# Nanobody mutants against a bacterial CULT domain

A loop proline sits in the middle of this site on a CULT domain-containing protein from a Gammaproteobacteria bacterium, with strands and charged side chains around it.

Target sequence: MADVLDKTTRETLDPKLKDLIEPSDRPRKGYLYCATCEHVIGHVADRIEVMGAHEHAMTNPYGVTHRFACYAEAPGVDVHGGPNAADTWFPGFSWRLAYCEGCGRHMGWVFERATDSFCGLIVSQIRTE

Starting nanobody (VHH): QVQLVESGGGLVQPGGSLRLSCAASGFTISKNIMGWYRQAPGKQRELVARFLYRGLADYADSVKGRFTISGDNAKNTVYLQMNSLKPEDTAVYYCNARVRRPGSKFEREDYWGQGTQVTVSS

Modelled complex:
């Protein structure tokens, strides 16, 4: 109920945003920023659960543990390289490294399978207002 | 075929105004990331203004309060209103689109217009 109302109704109740896009002086609530260069990465409204949790702590093959949150969209990241299935944390998903579009800092990963995808954003690499 | 055609550049005195237009075809501006960049001679291309999703626009610090990005979805056109122009705003201005590849939420390709010259000179 709250997801549908919050995501769909509020965002679509202002048809001017669809037809006439103007600069906003509105408070920037819920936006995610690159902790390094303050580039806008995404928004808390796009946070999702994957495998029963919004956040995960996962260890890569080099022994480094990353804490990241999962998002359905993250328009401020660039995806580099081809998909890789090796050492994936999410069975059935391949992954690609995701970098800040503004400064190139490693922000996390995009996880993809046939018709499904999400982005894991490293919590220490993002800031909120 | 993705195309971006800029217009509206020209010569203007300091303190003057110009409005740039970027007519897009081959994709829908409301579903993609649209922005304006500029490049002065001998300098790297830099962001001027960019639409982000959910109604946010991002601006370079040097243009905040003077420049306004806007769009008209019915005309599939993005604008840059430039007020209080300064000689340091002299550059070629480029429209950019980061267009989502079909079937992907995260993979995008960059497309650029040919640029329009803006010269601010007394």

All structures and binding outcomes here were computational estimates, and none was measured. Numbering runs sequentially along each chain, without an antibody scheme. Each mutant was built on the best design so far, called the template, and compared with it. Mutations always refer to the binder.

## CDR2 and the tip of CDR3

Arg50Lys in CDR2 with Phe106Arg in CDR3 was predicted to be deleterious. Arg50 had hydrogen-bonded to target His39 and formed a salt bridge with Glu101, while Phe106 lay against a patch including target Val110, Phe118 and Cys119. The mutant could not be placed reliably. A charge probably suited that largely nonpolar patch badly, though the mutations were not separated.

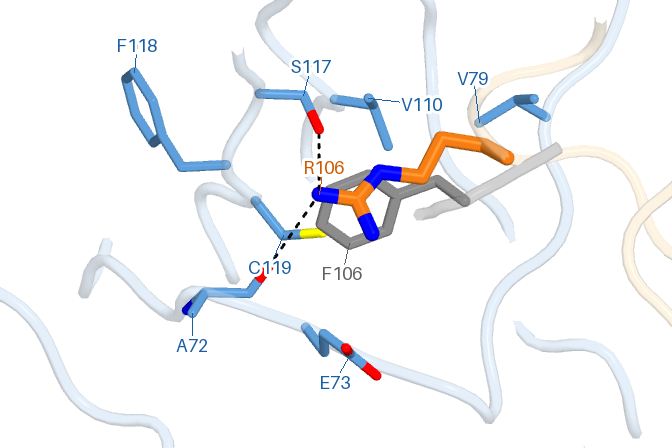
Phe106Arg near target Val110, Phe118 and Cys119, with the old side chain gray, the new one orange and target residues blue. Only one of the repeated predictions is pictured each time, with dashes for its possible hydrogen bonds; a bond that most other predictions lack is treated as absent in the text.

Gly55Arg with Leu56Tyr, both in CDR2, gave a poorer predicted binder. Gly55 had only grazed target Glu22 and Ser24, and Leu56 had rested on target Arg28 and Tyr31. No dependable complex emerged, perhaps because the added bulk crowded the loop.

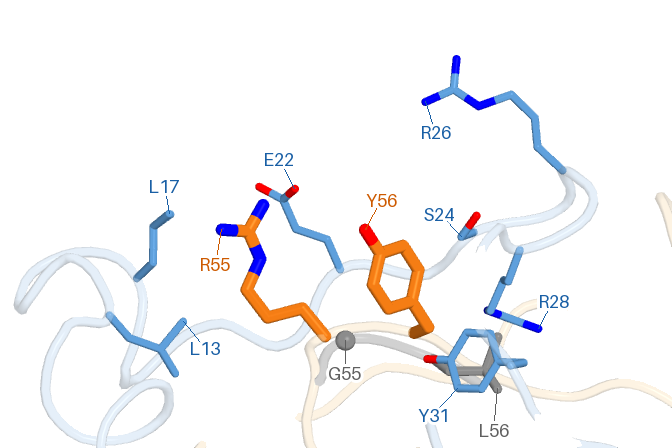
Gly55Arg and Leu56Tyr near target Glu22, Ser24, Arg28 and Tyr31.

The CDR2 pair Arg50His and Tyr53Phe was also predicted to be deleterious. Tyr53 had covered target Gly42, His43 and Pro75, hydrogen-bonding to Asp46 and the His43 backbone. Phenylalanine lacks its hydroxyl, and histidine lacks the reach of Arg50. Either loss could explain why the binding mode became uncertain.

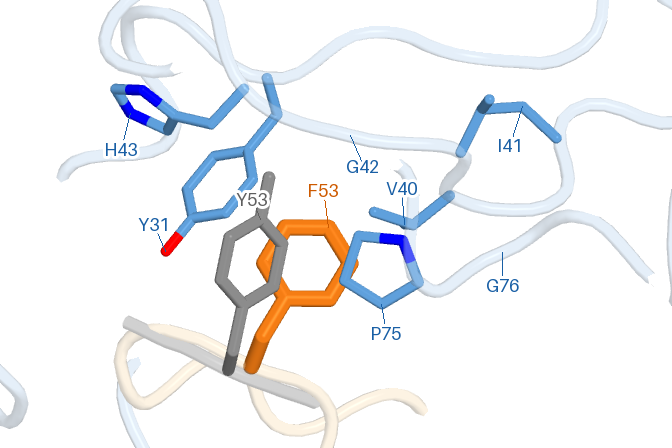
Tyr53Phe near target Gly42, His43 and Pro75.

Combining Tyr53Val with Lys105Ser in CDR3 made a poorer predicted binder. Valine removed both ring and hydroxyl, and serine was probably too short to copy the hydrogen bond from Lys105 to the backbone of target Ala72. The model offered no trustworthy arrangement from which to apportion the loss.

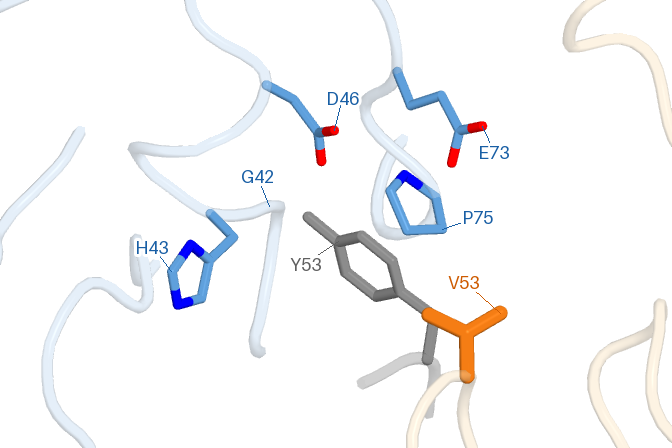
Tyr53Val, laid onto the template's pose, near target His43, Asp46 and Pro75.

## The charged strands and the interface edges

On its own, Glu107Trp in CDR3 was predicted to be deleterious. Glu107 had formed a salt bridge with Arg96 on a target strand, and the mutant found no convincing orientation. A bulky neutral ring was apparently no substitute for the complementary charge.

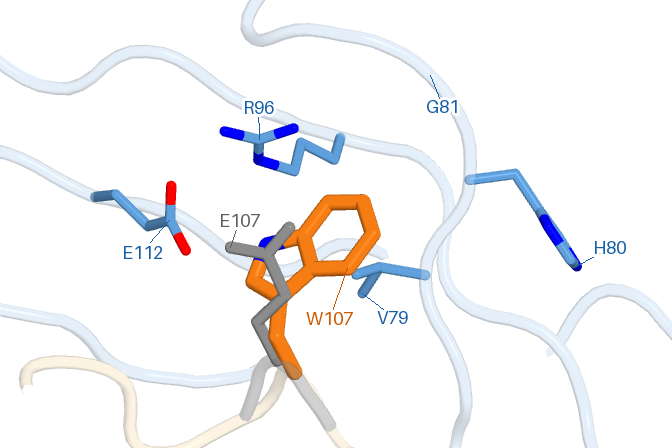
Glu107Trp near target Val79 and Arg96.

Phe51Tyr in CDR2 with Arg108Phe in CDR3 was predicted to be beneficial. Position 51 exchanged contact with target Ile21 for Pro23. Where Arg108 had merely brushed target Pro75, Phe108 settled against it. Aromatic rings stack well on proline, so either mutation might have helped. Both entered the template.

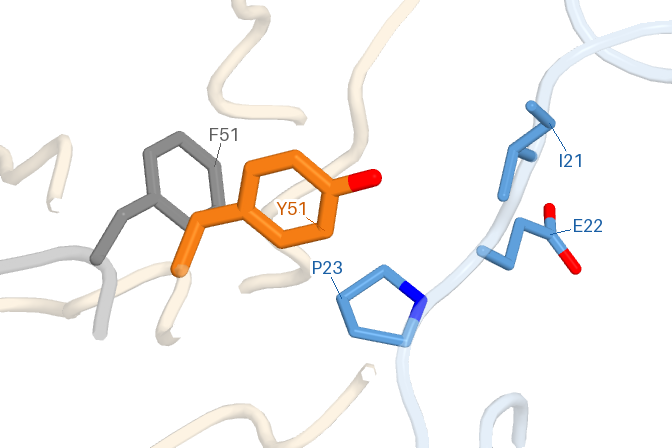
Phe51Tyr near target Ile21, Glu22 and Pro23.

Arg98Ala in CDR3 produced a much poorer predicted binder. Arg98 had formed a salt bridge with target Asp78, hydrogen-bonded to the Val77 backbone and leaned on Glu101. A methyl group could supply none of the polar bonding, and the complex was no longer modelled with confidence. The arginine appeared to anchor the binder at this acidic patch.

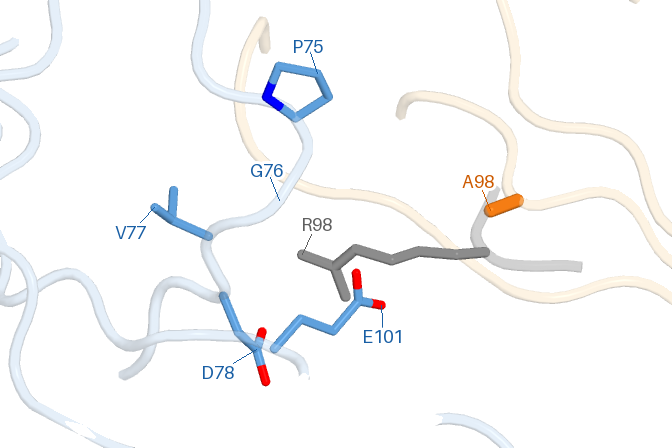
Arg98Ala near target Val77, Asp78 and Glu101.

Ala57Ile in CDR2 with Asp110Asn in CDR3 yielded a better predicted binder. Ala57 had touched target Pro23 and made a backbone hydrogen bond with Ser24, whereas Ile57 kept no consistent contact. Asp110 had sat close to the like charge of target Glu101, and neutral Asn110 only skimmed Asp78 and Glu101. The binder shifted, bringing Phe106 onto target Ala72. Relief of repulsion was a plausible but untested cause, and both mutations were carried forward.

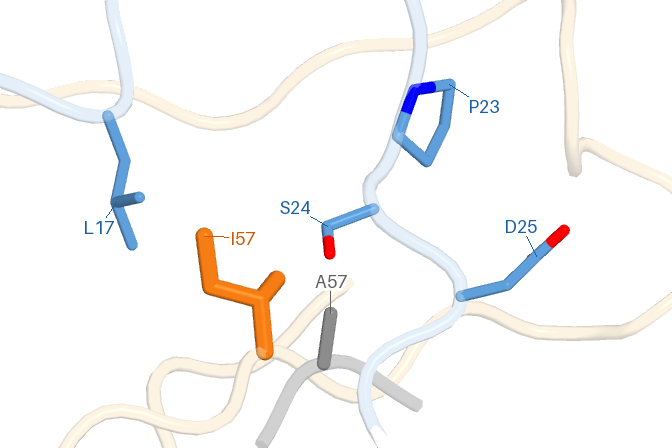
Ala57Ile near target Pro23, Ser24 and Asp25.

## CDR2 along target Tyr31 and Val40

Arg50Asn with Leu56Met was predicted to be deleterious. Asn50 lost the bonds to target His39 and Glu101, and the binder moved. Met56 still lay on target Arg28 and Tyr31 and added a backbone hydrogen bond to Tyr31. The lost contacts thus pointed toward position 50, although the pair could not settle that.

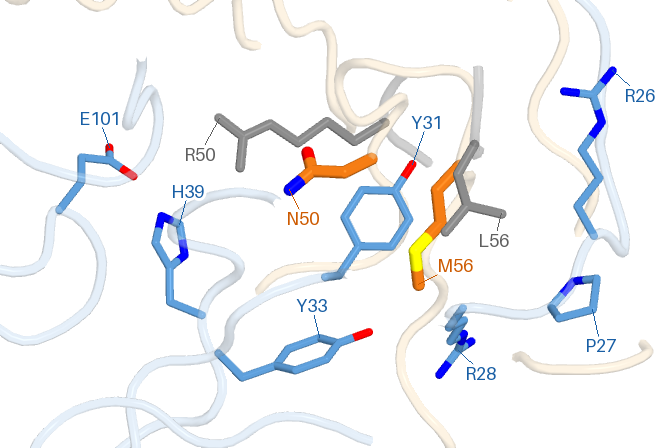
Leu56Met and Arg50Asn near target Arg28, Tyr31, His39 and Glu101.

The single CDR2 mutation Leu52Phe was predicted to be beneficial. Leucine had reached only target Val40, while the ring also met Tyr31, Ile41 and Pro75. As the binder resettled, Leu56 moved from target Arg28 to Val40, Asp58 lost its salt bridge with Arg28, and Phe106 left target Ala74. Fuller coverage of the nonpolar surface seemed to outweigh these losses, and Phe52 joined the template.

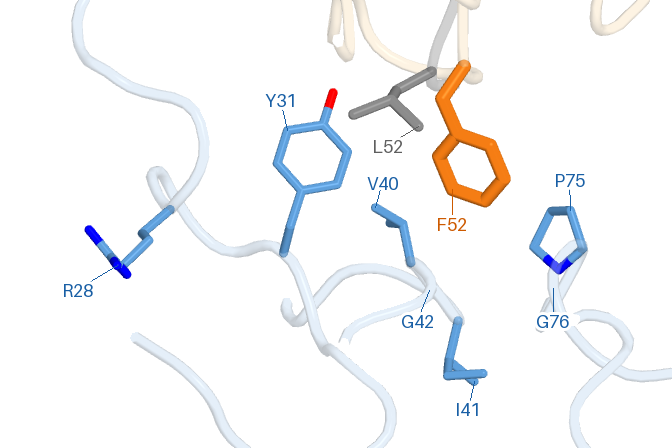
Leu52Phe among target Tyr31, Val40, Ile41 and Pro75.

Tyr59Ile, at the end of CDR2, made a poorer predicted binder. Tyr59 had no persistent contact in this template, and Ile59 hardly reached target Arg28. The effect was probably indirect: the binder shifted, and despite new packing by Ile33 and Leu56, both Phe52 and Tyr53 lost contacts with target Tyr31.

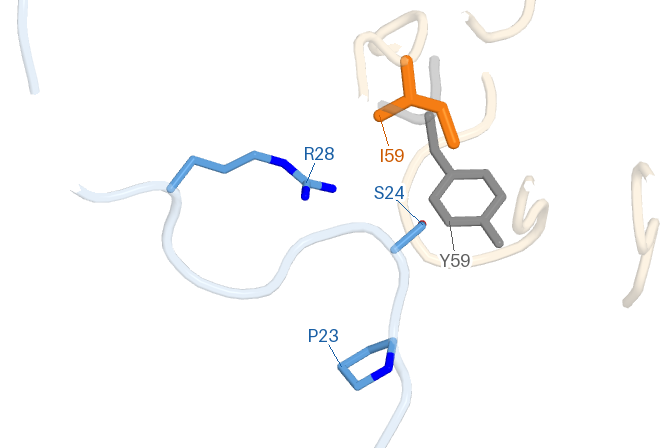
Tyr59Ile near target Pro23, Ser24 and Arg28.

Tyr53Leu with Arg100His in CDR3 was predicted to be strongly deleterious. Leu53 gave up the tyrosine's packing and hydrogen bonds, barely meeting target Tyr31 and Glu73. His100 lost the arginine's salt bridge with Glu73. In the altered orientation, Phe52 and Arg54 also stopped packing against Tyr31. Either mutation could have driven the decline.

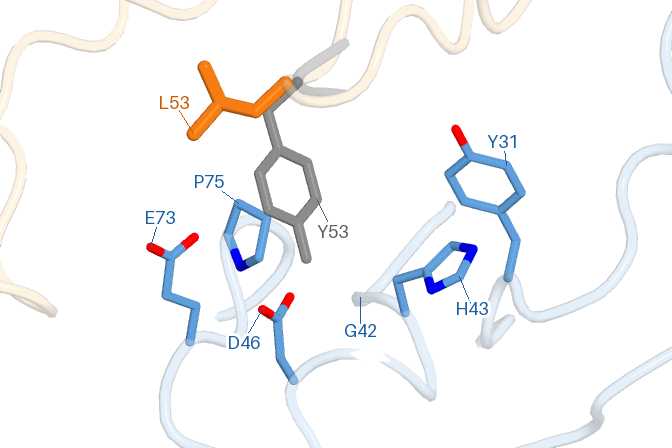
Tyr53Leu near target Tyr31, His43, Asp46 and Glu73.

A much poorer predicted binder came from Phe52Glu with Arg98Leu. Glu52 kept only target Val40 and put a carboxylate on a nonpolar surface. Leu98 just grazed target Pro75, forfeiting the salt bridges with Asp78 and Glu101 and the hydrogen bonds to the Pro75 and Val77 backbone. The binder moved, and Arg50 also lost its salt bridge. Both replacements looked chemically mismatched.

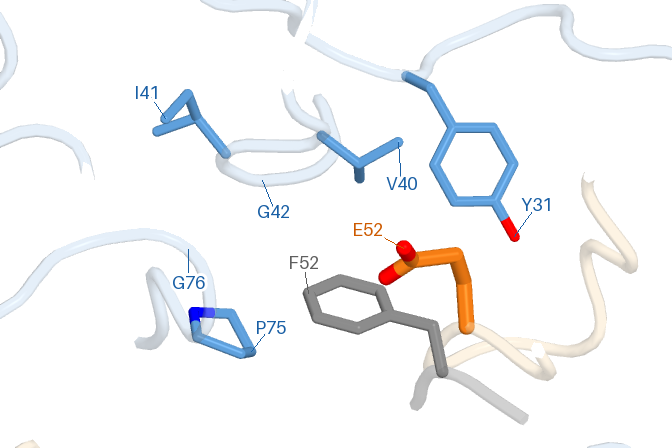
Phe52Glu among target Tyr31, Val40, Ile41 and Pro75.

## The base of CDR2 beside target His39

Arg50Tyr was predicted to be roughly neutral and was not adopted. The ring lay on target His39 and Val40 in place of the arginine's bonds to His39 and Glu101. Tyr53 gained contact with target Glu73, while Arg98 lost its salt bridge with Glu101. Packing could apparently stand in for charge at position 50.

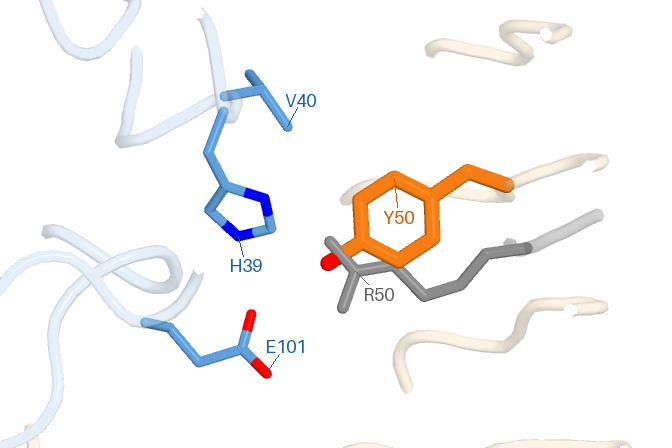
Arg50Tyr beside target His39, Val40 and Glu101.

Arg50Asn, this time alone, was predicted to be deleterious. The short amide made no lasting contact, and as the binder shifted, Phe52 came off target Tyr31 and Pro75 and Tyr53 stopped packing on His43. Unlike tyrosine, asparagine seemed to offer nothing in exchange for the arginine's bonds.

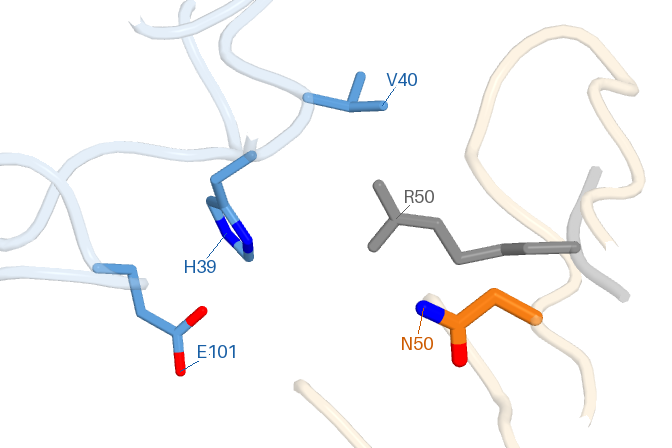
Arg50Asn beside target His39, Val40 and Glu101.

Arg50Ile with Tyr51Phe, which restored the starting residue at 51, gave a better predicted binder. Ile50 only brushed target Val40, and Phe51 lost the tyrosine's contact with target Leu20, so the mutated residues' own contacts did not explain the gain. It may have come from the accompanying shift, which brought Phe52 onto target Gly42, Tyr53 onto Glu73 and Asp58 onto Arg28. This mutant became the template.

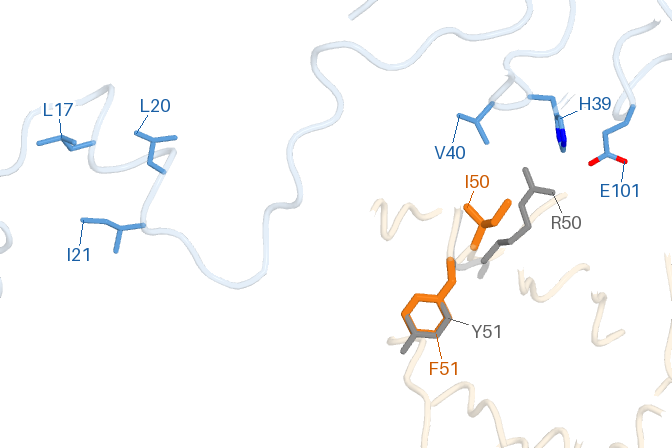
Arg50Ile and Tyr51Phe near target Leu20, His39, Val40 and Glu101.

## The loops on either side of target Pro75

Arg98Lys with Lys105Tyr was predicted to be strongly deleterious. Arg98 had engaged target Asp78, Glu101 and the backbone of Pro75 and Val77, while Lys105 had hydrogen-bonded to the backbone of target Ser117. No reliable complex was obtained. Lysine kept the charge but lacked arginine's broad array of hydrogen-bond donors, a possible cause that could not be separated from Tyr105.

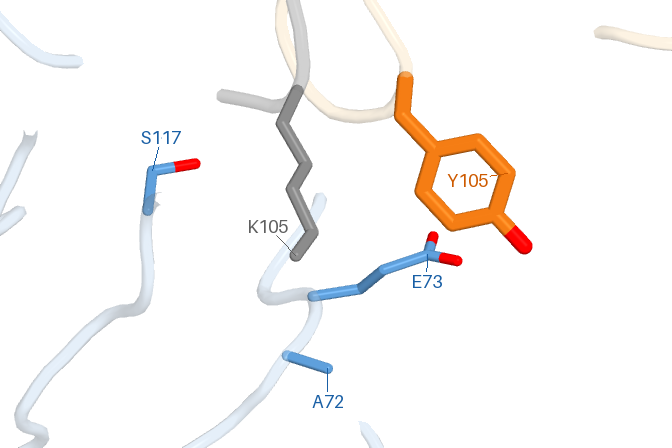
Lys105Tyr, laid onto the template's pose, near target Ala72, Glu73 and Ser117.

Reverting Phe52Leu gave a far poorer predicted binder. Phenylalanine had spanned target Tyr31, Val40, Ile41, Gly42 and Pro75, and leucine retained only Val40. Tyr53 also lost packing on target Asp46 and Glu73, and Leu56 its backbone hydrogen bond to Tyr31. The ring apparently both filled the site and positioned its neighbors.

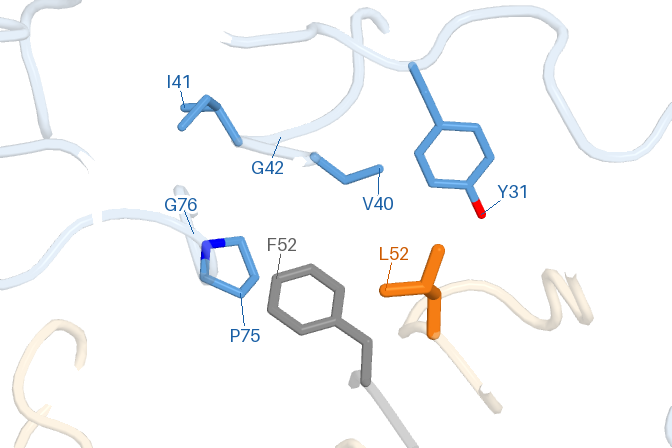
Phe52Leu among target Tyr31, Val40, Gly42 and Pro75.

## What the predictions favor

The best design was the template formed by Arg50Ile and Tyr51Phe. It differed from the start by Arg50Ile, Leu52Phe, Ala57Ile, Arg108Phe and Asp110Asn, and was a far better predicted binder with a confidently modelled interface.

Final sequence: QVQLVESGGGLVQPGGSLRLSCAASGFTISKNIMGWYRQAPGKQRELVAIFFYRGLIDYADSVKGRFTISGDNAKNTVYLQMNSLKPEDTAVYYCNARVRRPGSKFEFENYWGQGTQVTVSS

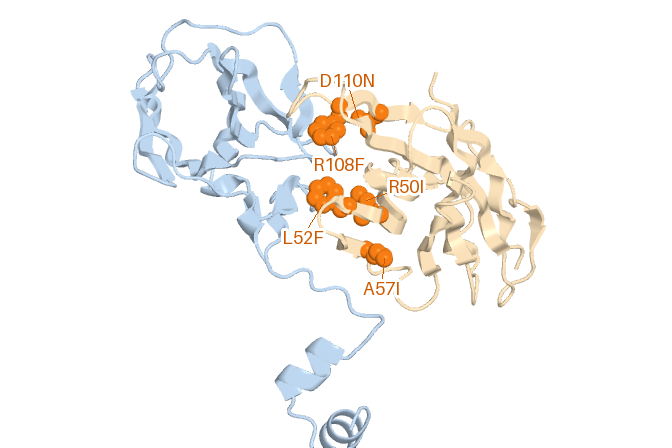
The final complex, with the target pale blue, the binder pale orange and side chains that differ from the start as orange spheres.

The predictions favored aromatic rings around target Pro75. Phenylalanine at binder position 52 had the clearest support, linking that proline to target Tyr31 and Val40. Tyr53 added packing and hydrogen bonds at target His43 and Asp46, Phe108 also met Pro75, and Phe106 covered the patch around target Val110 and Phe118. Those three were only ever changed alongside other mutations.

Complementary charge was favored around this core, above all Arg98 facing target Asp78 and Glu101, and Glu107 facing target Arg96. The final model also paired binder Arg54, Asp58 and Arg100 with target Asp46, Arg28 and Glu73, respectively. Position 50 did not need a charge and accepted tyrosine or, together with Phe51, isoleucine.

The predictions argued against shrinking the ring at 52, replacing Arg98 or Glu107, and placing asparagine at 50 or isoleucine at 59. More tentatively, they disfavored replacing Tyr53, putting charge on the nonpolar patches, and leaving an acid at binder position 110 beside target Glu101.